# Side-chain changes in a minibinder against an HTH arsR-type domain-containing protein

The surface covered by this binder had two mostly helical parts. One lay near the N-terminus of the target, an HTH arsR-type domain-containing protein, and was rich in leucines. The other came from its C-terminal region, where hydrophobic side chains flanked a short acidic loop. All structures and binding effects described here were computed, and none was measured.

Target sequence: MDKKNTLEALAALGQETRLDVFRLLVQAGNDGMLAGEIAEHLDVRQNTMSSNLSILLQSGLIRNQREGRAIRYFADMEGLRGFLAFLMEDCCGGQPELCQPVIDKIACGC

Starting minibinder, 74 residues: SIWKLLAVFQASRLVRNGVKEDEGEDTPDARTANRLMRAARRSLDDVFAAADELSDAEAIRVILVLVKRRLRAA

In the starting model, binder helix 4 ran along the target's N-terminal stretch from Lys3 to Arg23 and also reached Phe86. Helix 1 lay mainly against target residues Phe83 to Val102, and helix 3 touched target Leu98. Each step below made one change to the binder and was compared with the reference, meaning the best design up to that point.

## Step 1: Gln10Met

The predicted effect of Gln10Met was unfavorable for binding. Gln10, on binder helix 1, had formed a hydrogen bond to the backbone of target Leu87, which a methionine side chain cannot donate. Losing that bond was a plausible cause, although the variant could not be placed reliably on the target. Glutamine stayed.

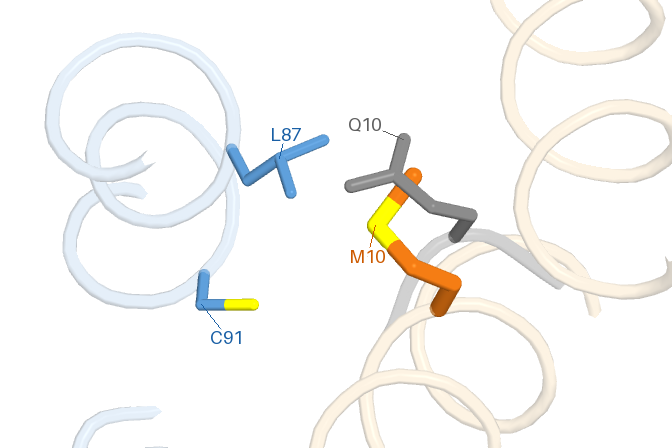
Gln10Met beside target Leu87 and Cys91, with the old side chain in gray, the new one in orange and target residues in blue. Here and below, any dashes link polar atoms that lie close in one sampled model; a bond that most other predictions lack is treated as absent in the text.

## Step 2: Trp3Leu

With Trp3Leu in the binder, the complex was predicted to be less stable. Trp3 on helix 1 had rested against target Leu13, Leu19 and Phe83, bridging both parts of the site. The variant gave no trustworthy binding geometry, but leucine was probably too small to span the same surface. Tryptophan was kept.

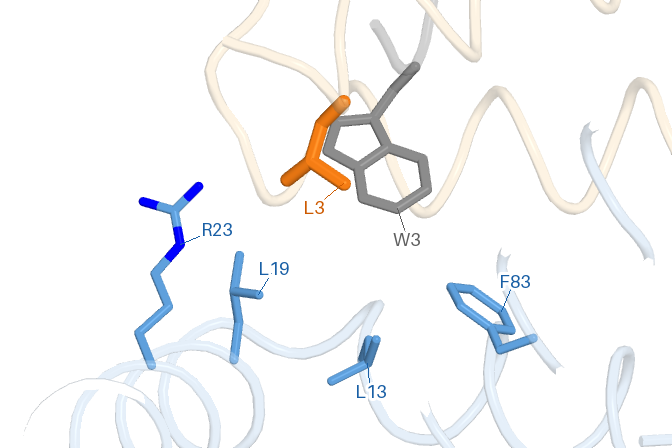
Trp3Leu with target Leu13, Leu19, Arg23 and Phe83.

## Step 3: Arg70Val

Under Arg70Val, the predicted affinity moved downward. Arg70 had reached from helix 4 to hydrogen-bond with the backbone of target Phe86. Valine is short and has no side-chain donor, which may explain the decline, though the variant's position on the target was uncertain. The starting design remained the reference.

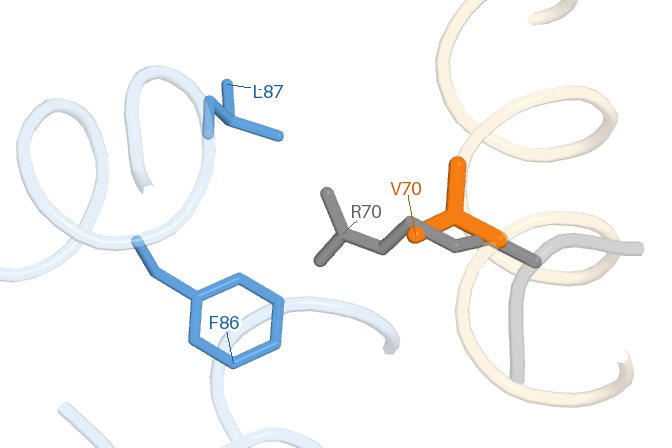
Arg70Val next to target Phe86 and Leu87.

## Step 4: Ile60Asn

Ile60Asn was computed to be unfavorable for binding. Ile60 on helix 4 had nestled among target Leu10, Leu13, Gly14 and Leu19. No dependable model of the new complex emerged, but an amide in that greasy patch would likely give up water without finding good polar partners. The change was dropped.

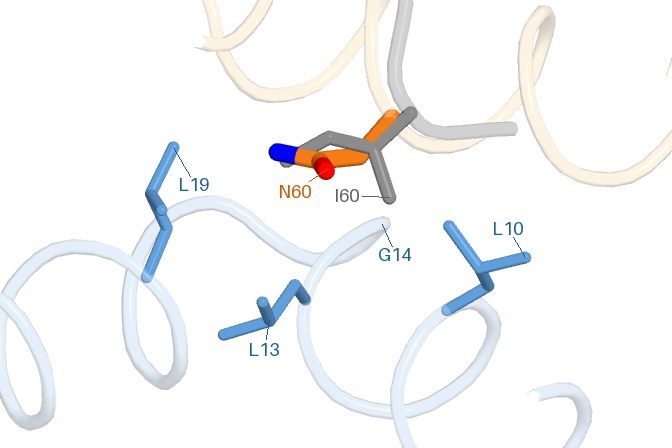
Ile60Asn among target Leu10, Leu13, Gly14 and Leu19.

## Step 5: Phe9His

Once the binder acquired Phe9His, the modelled complex became more stable. Phe9 on helix 1 had contacted target Leu98, Cys99 and Val102, whereas histidine lay against Met88 and Cys91. Binder Arg70 also gained a hydrogen bond to the backbone of target Leu87. The smaller, more polar ring may have let the binder settle better beside the acidic loop. This variant became the reference.

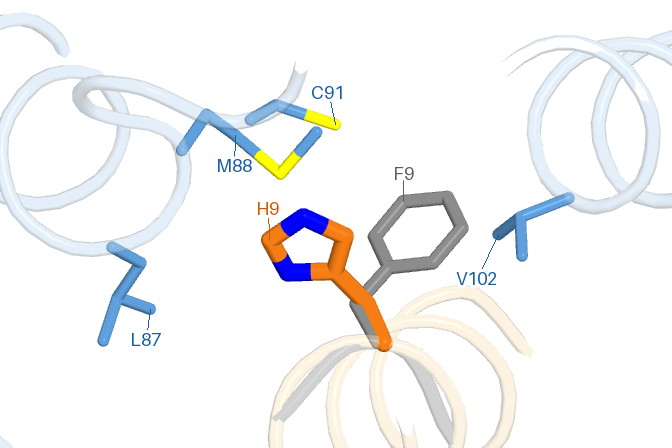
Phe9His with target Leu87, Met88, Cys91 and Val102, the old binder superimposed on the new pose.

## Step 6: Val47Pro

Under Val47Pro, the computed affinity fell. Neither valine nor proline at this helix 3 position made lasting contact with the target, so contacts did not explain the result. Proline lacks the backbone NH needed for helical hydrogen bonding and may have distorted the binder itself. Valine was retained.

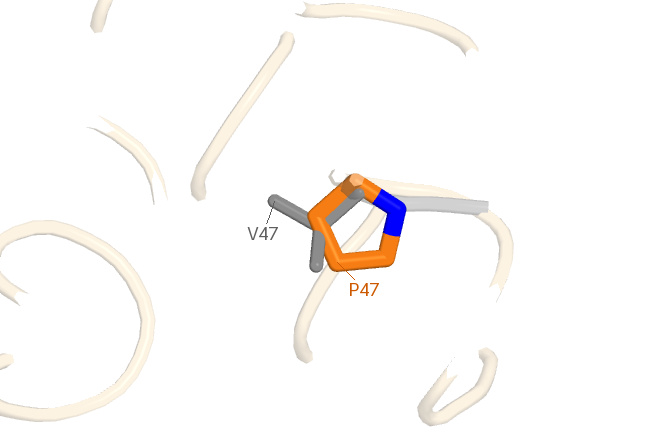
Val47Pro, with the old binder overlaid on the new pose and no target residue near enough to draw.

## Step 7: Phe48Arg

The predicted effect of Phe48Arg was favorable for binding. Phe48 on helix 3 had touched target Leu98 in the starting design but had no consistent partner in the reference. Arginine only grazed target Pro101. Elsewhere, binder Trp3 regained contact with target Leu19, and binder Leu5 picked up target Pro101 and Lys105.

The benefit may therefore have been indirect, with a water-friendly side chain replacing an underused aromatic ring while helix 1 packed more closely. Arg48 joined His9 in the reference.

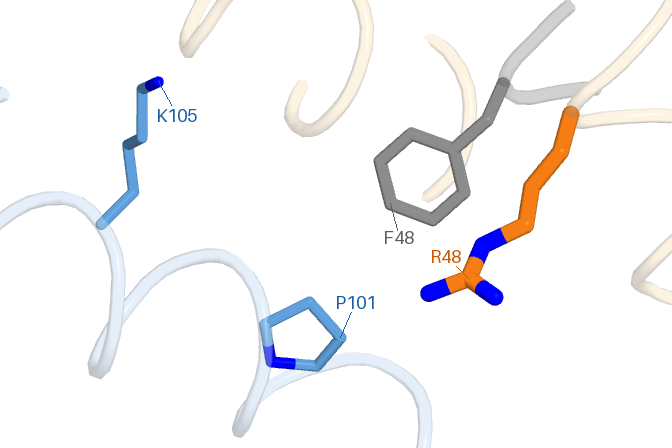
Phe48Arg near target Pro101 and Lys105.

## Step 8: Leu71Phe

With Leu71Phe, the complex was expected to be about as stable as before. Both side chains reached from helix 4 to target Lys3, Leu7 and Phe86. Binder Leu6 gained contact with target Met88, while binder Ile2 lost target Ile106. The site apparently had room for a ring without rewarding it, and leucine stayed.

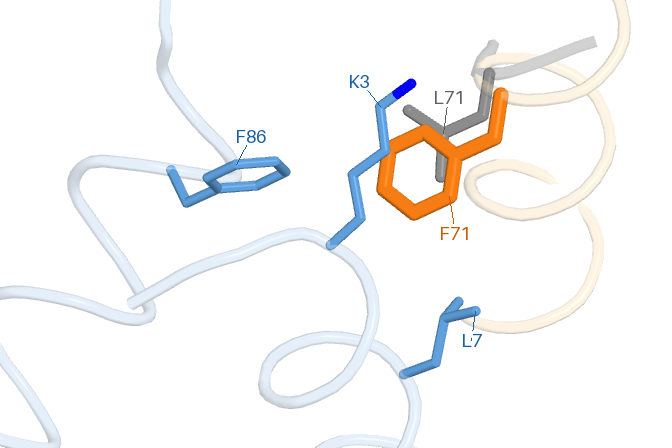
Leu71Phe against target Lys3, Leu7 and Phe86.

## Step 9: Trp3Met

Under Trp3Met, the predicted affinity dropped sharply. Tryptophan's contacts with target Leu13, Leu19 and Phe83 disappeared, and methionine formed no persistent ones. Together with Trp3Leu, this suggested that hydrophobicity alone was insufficient and that the broad indole ring mattered. The reference kept Trp3.

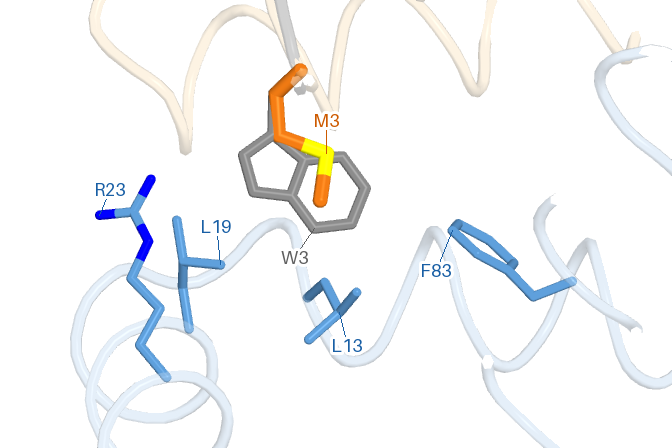
Trp3Met with target Leu13, Leu19, Arg23 and Phe83.

## Step 10: Ile2Thr

Ile2Thr was computed to be strongly unfavorable for binding. In the reference, Ile2 on helix 1 leaned on target Ile106, and threonine did too. However, binder Leu5 lost target Pro101 and Lys105, and binder Ser12 lost target Leu98. A smaller, more polar residue may have loosened the seating of the helix well beyond its own position. Isoleucine was kept.

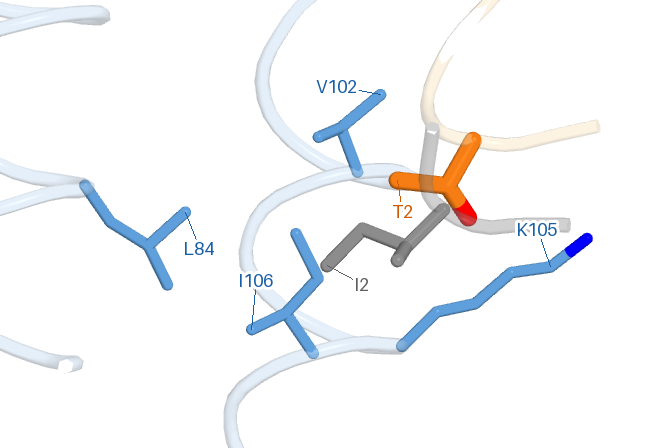
Ile2Thr near target Leu84, Val102, Lys105 and Ile106.

## Step 11: Arg61Ala

When the binder took on Arg61Ala, the complex was predicted to be far less stable. Arg61 on helix 4 had lain against target Gly14 and hydrogen-bonded to its backbone, which glycine leaves unusually accessible. Alanine has neither the reach nor the donor groups, a likely reason for the loss, although the variant's binding mode was unresolved. Arginine remained.

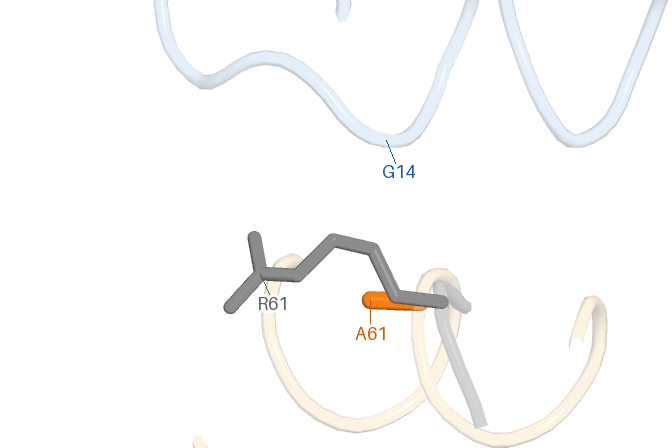
Arg61Ala beside target Gly14.

## Step 12: Ser12Asp

Under Ser12Asp, the modelled affinity moved steeply downward. Ser12 on helix 1 had sat against target Leu98, while aspartate held no stable contact. A carboxylate is costly to strip of water and was probably a poor neighbor for that leucine. The change was not carried forward.

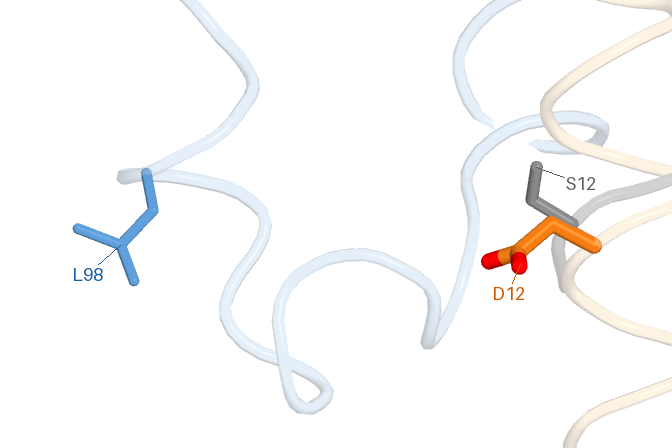
Ser12Asp beside target Leu98.

## Step 13: Leu64Phe

The predicted effect of Leu64Phe was highly unfavorable for binding. Leu64 on helix 4 had fitted against target Leu7, Leu10 and Ala11. Phenylalanine kept the leucines but lost Ala11, and binder Lys68 came to rest on target Leu7. The rigid ring may have been too bulky for this close meeting of helices. Leucine stayed in place.

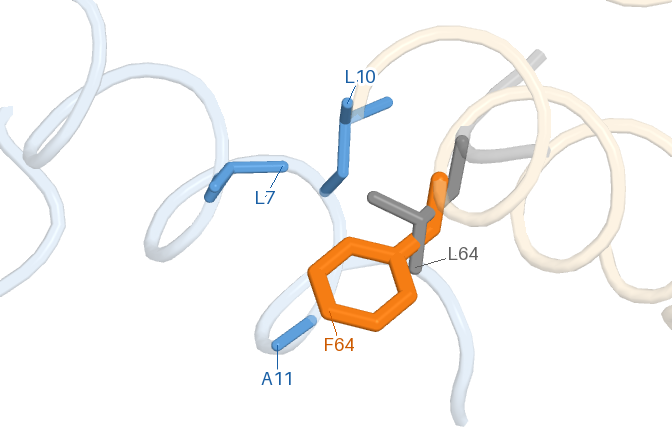
Leu64Phe against target Leu7, Leu10 and Ala11.

## Step 14: Lys68Glu

With Lys68Glu, the computed complex was much less stable. Both residues on helix 4 merely brushed target Leu7, so the contacts offered no explanation. Reversing the charge might have disturbed electrostatics within the binder or across the interface. The reference retained lysine.

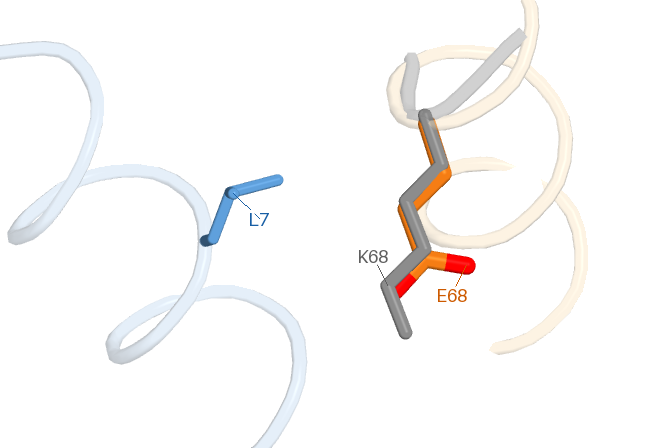
Lys68Glu near target Leu7.

## Step 15: Arg70Trp

Under Arg70Trp, the predicted affinity declined. Arginine's hydrogen bonds to the backbone of target Phe86 and Leu87 gave way to a glancing contact with Asp90. Binder Trp3, Leu5 and Ser12 also lost touch with target Leu19, Lys105 and Leu98, respectively. As with valine, a hydrophobic replacement seemed unable to stand in for a long, flexible hydrogen-bond donor. Arg70 was kept.

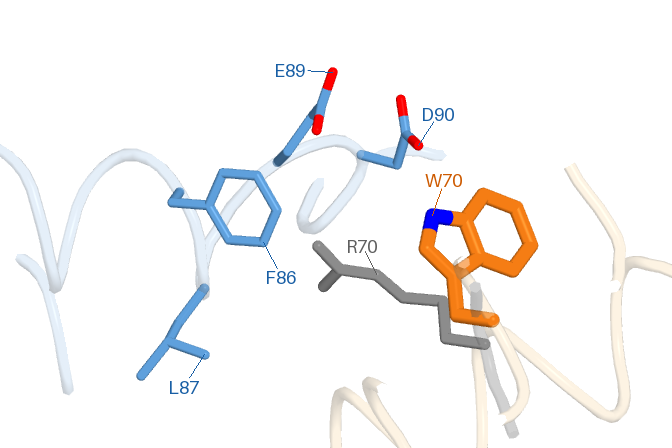
Arg70Trp with target Phe86, Leu87, Glu89 and Asp90.

## Step 16: Ala57Val

Ala57Val was computed to be favorable for binding. Ala57 on helix 4 had touched only target Glu16, whereas valine also covered Gly14 and Gln15. Its compact, branched side chain probably filled spare room along this stretch. Val57 entered the reference alongside His9 and Arg48.

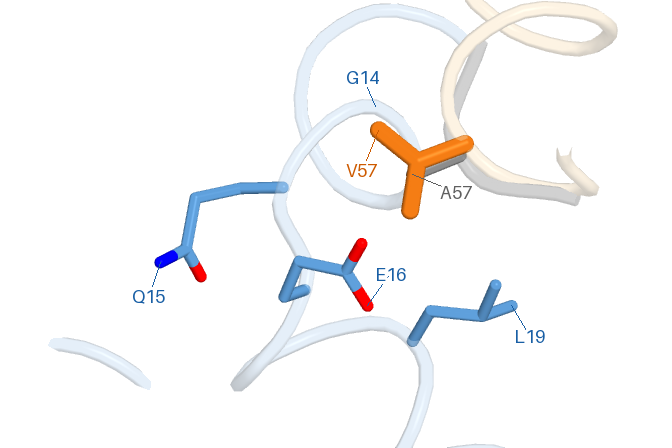
Ala57Val with target Gly14, Gln15, Glu16 and Leu19.

## Step 17: Ile60Val

With Ile60Val in the binder, the predicted stability of the complex was about the same. Valine kept the contacts with target Leu10, Leu13 and Gly14 but no longer reached Leu19. Set beside Ile60Asn, this suggested that nonpolar character mattered more here than exact length. The reference kept isoleucine.

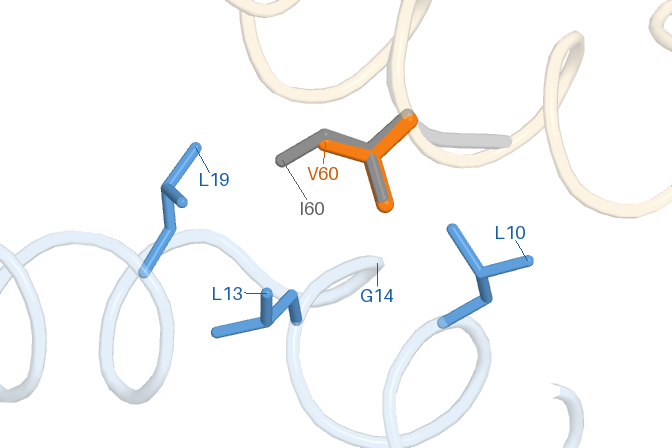
Ile60Val among target Leu10, Leu13, Gly14 and Leu19.

## The best design

The best design combined Phe9His, Phe48Arg and Ala57Val. Its predicted binding was far better than that of the starting design, and its interface was modelled with confidence.

Final sequence: SIWKLLAVHQASRLVRNGVKEDEGEDTPDARTANRLMRAARRSLDDVRAAADELSDVEAIRVILVLVKRRLRAA

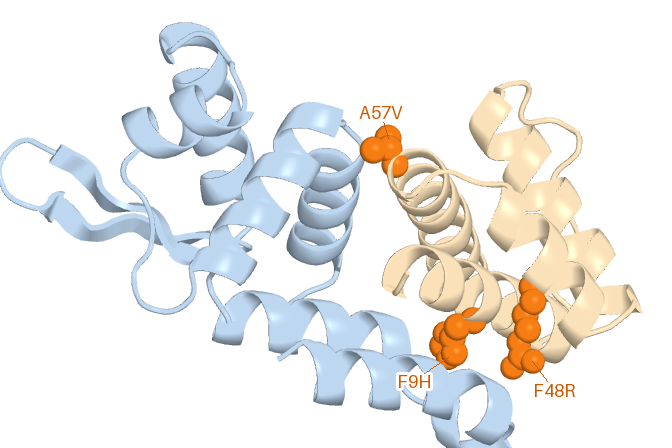
The whole final complex, with the target in pale blue, the binder in pale orange and the side chains from Phe9His, Phe48Arg and Ala57Val as orange spheres.

## What this target wanted from a binder

Against the target's N-terminal leucines, the predictions favored nonpolar side chains of a suitable size. On the binder, that meant tryptophan at position 3 bridging to target Phe83, isoleucine or valine at 60, and leucine at 64. Position 71 accepted leucine or phenylalanine, and valine was preferred to alanine at 57, beside target Gly14 to Glu16.

They also favored long hydrogen-bond donors facing the target's backbone: binder Gln10 to Leu87, Arg61 to Gly14, and Arg70 to Phe86 and Leu87. In the final model, binder Arg70 formed a salt bridge with target Glu89 as well. Binder Arg13 bonded to the backbone of that glutamate and binder Asp56 paired with target Arg23, though neither position was varied.

Along the target's C-terminal region, the preferred binder residues were isoleucine at 2, histidine at 9 and serine at 12, with arginine at the peripheral position 48.

The predictions argued against shrinking binder Trp3, putting polar residues at 2 or 60, crowding 64 with an aromatic ring, or swapping the backbone-binding donors for hydrophobic residues. They likewise disfavored acidic side chains at 12 and 68 and a proline at 47, even though the last two positions had little or no contact with the target.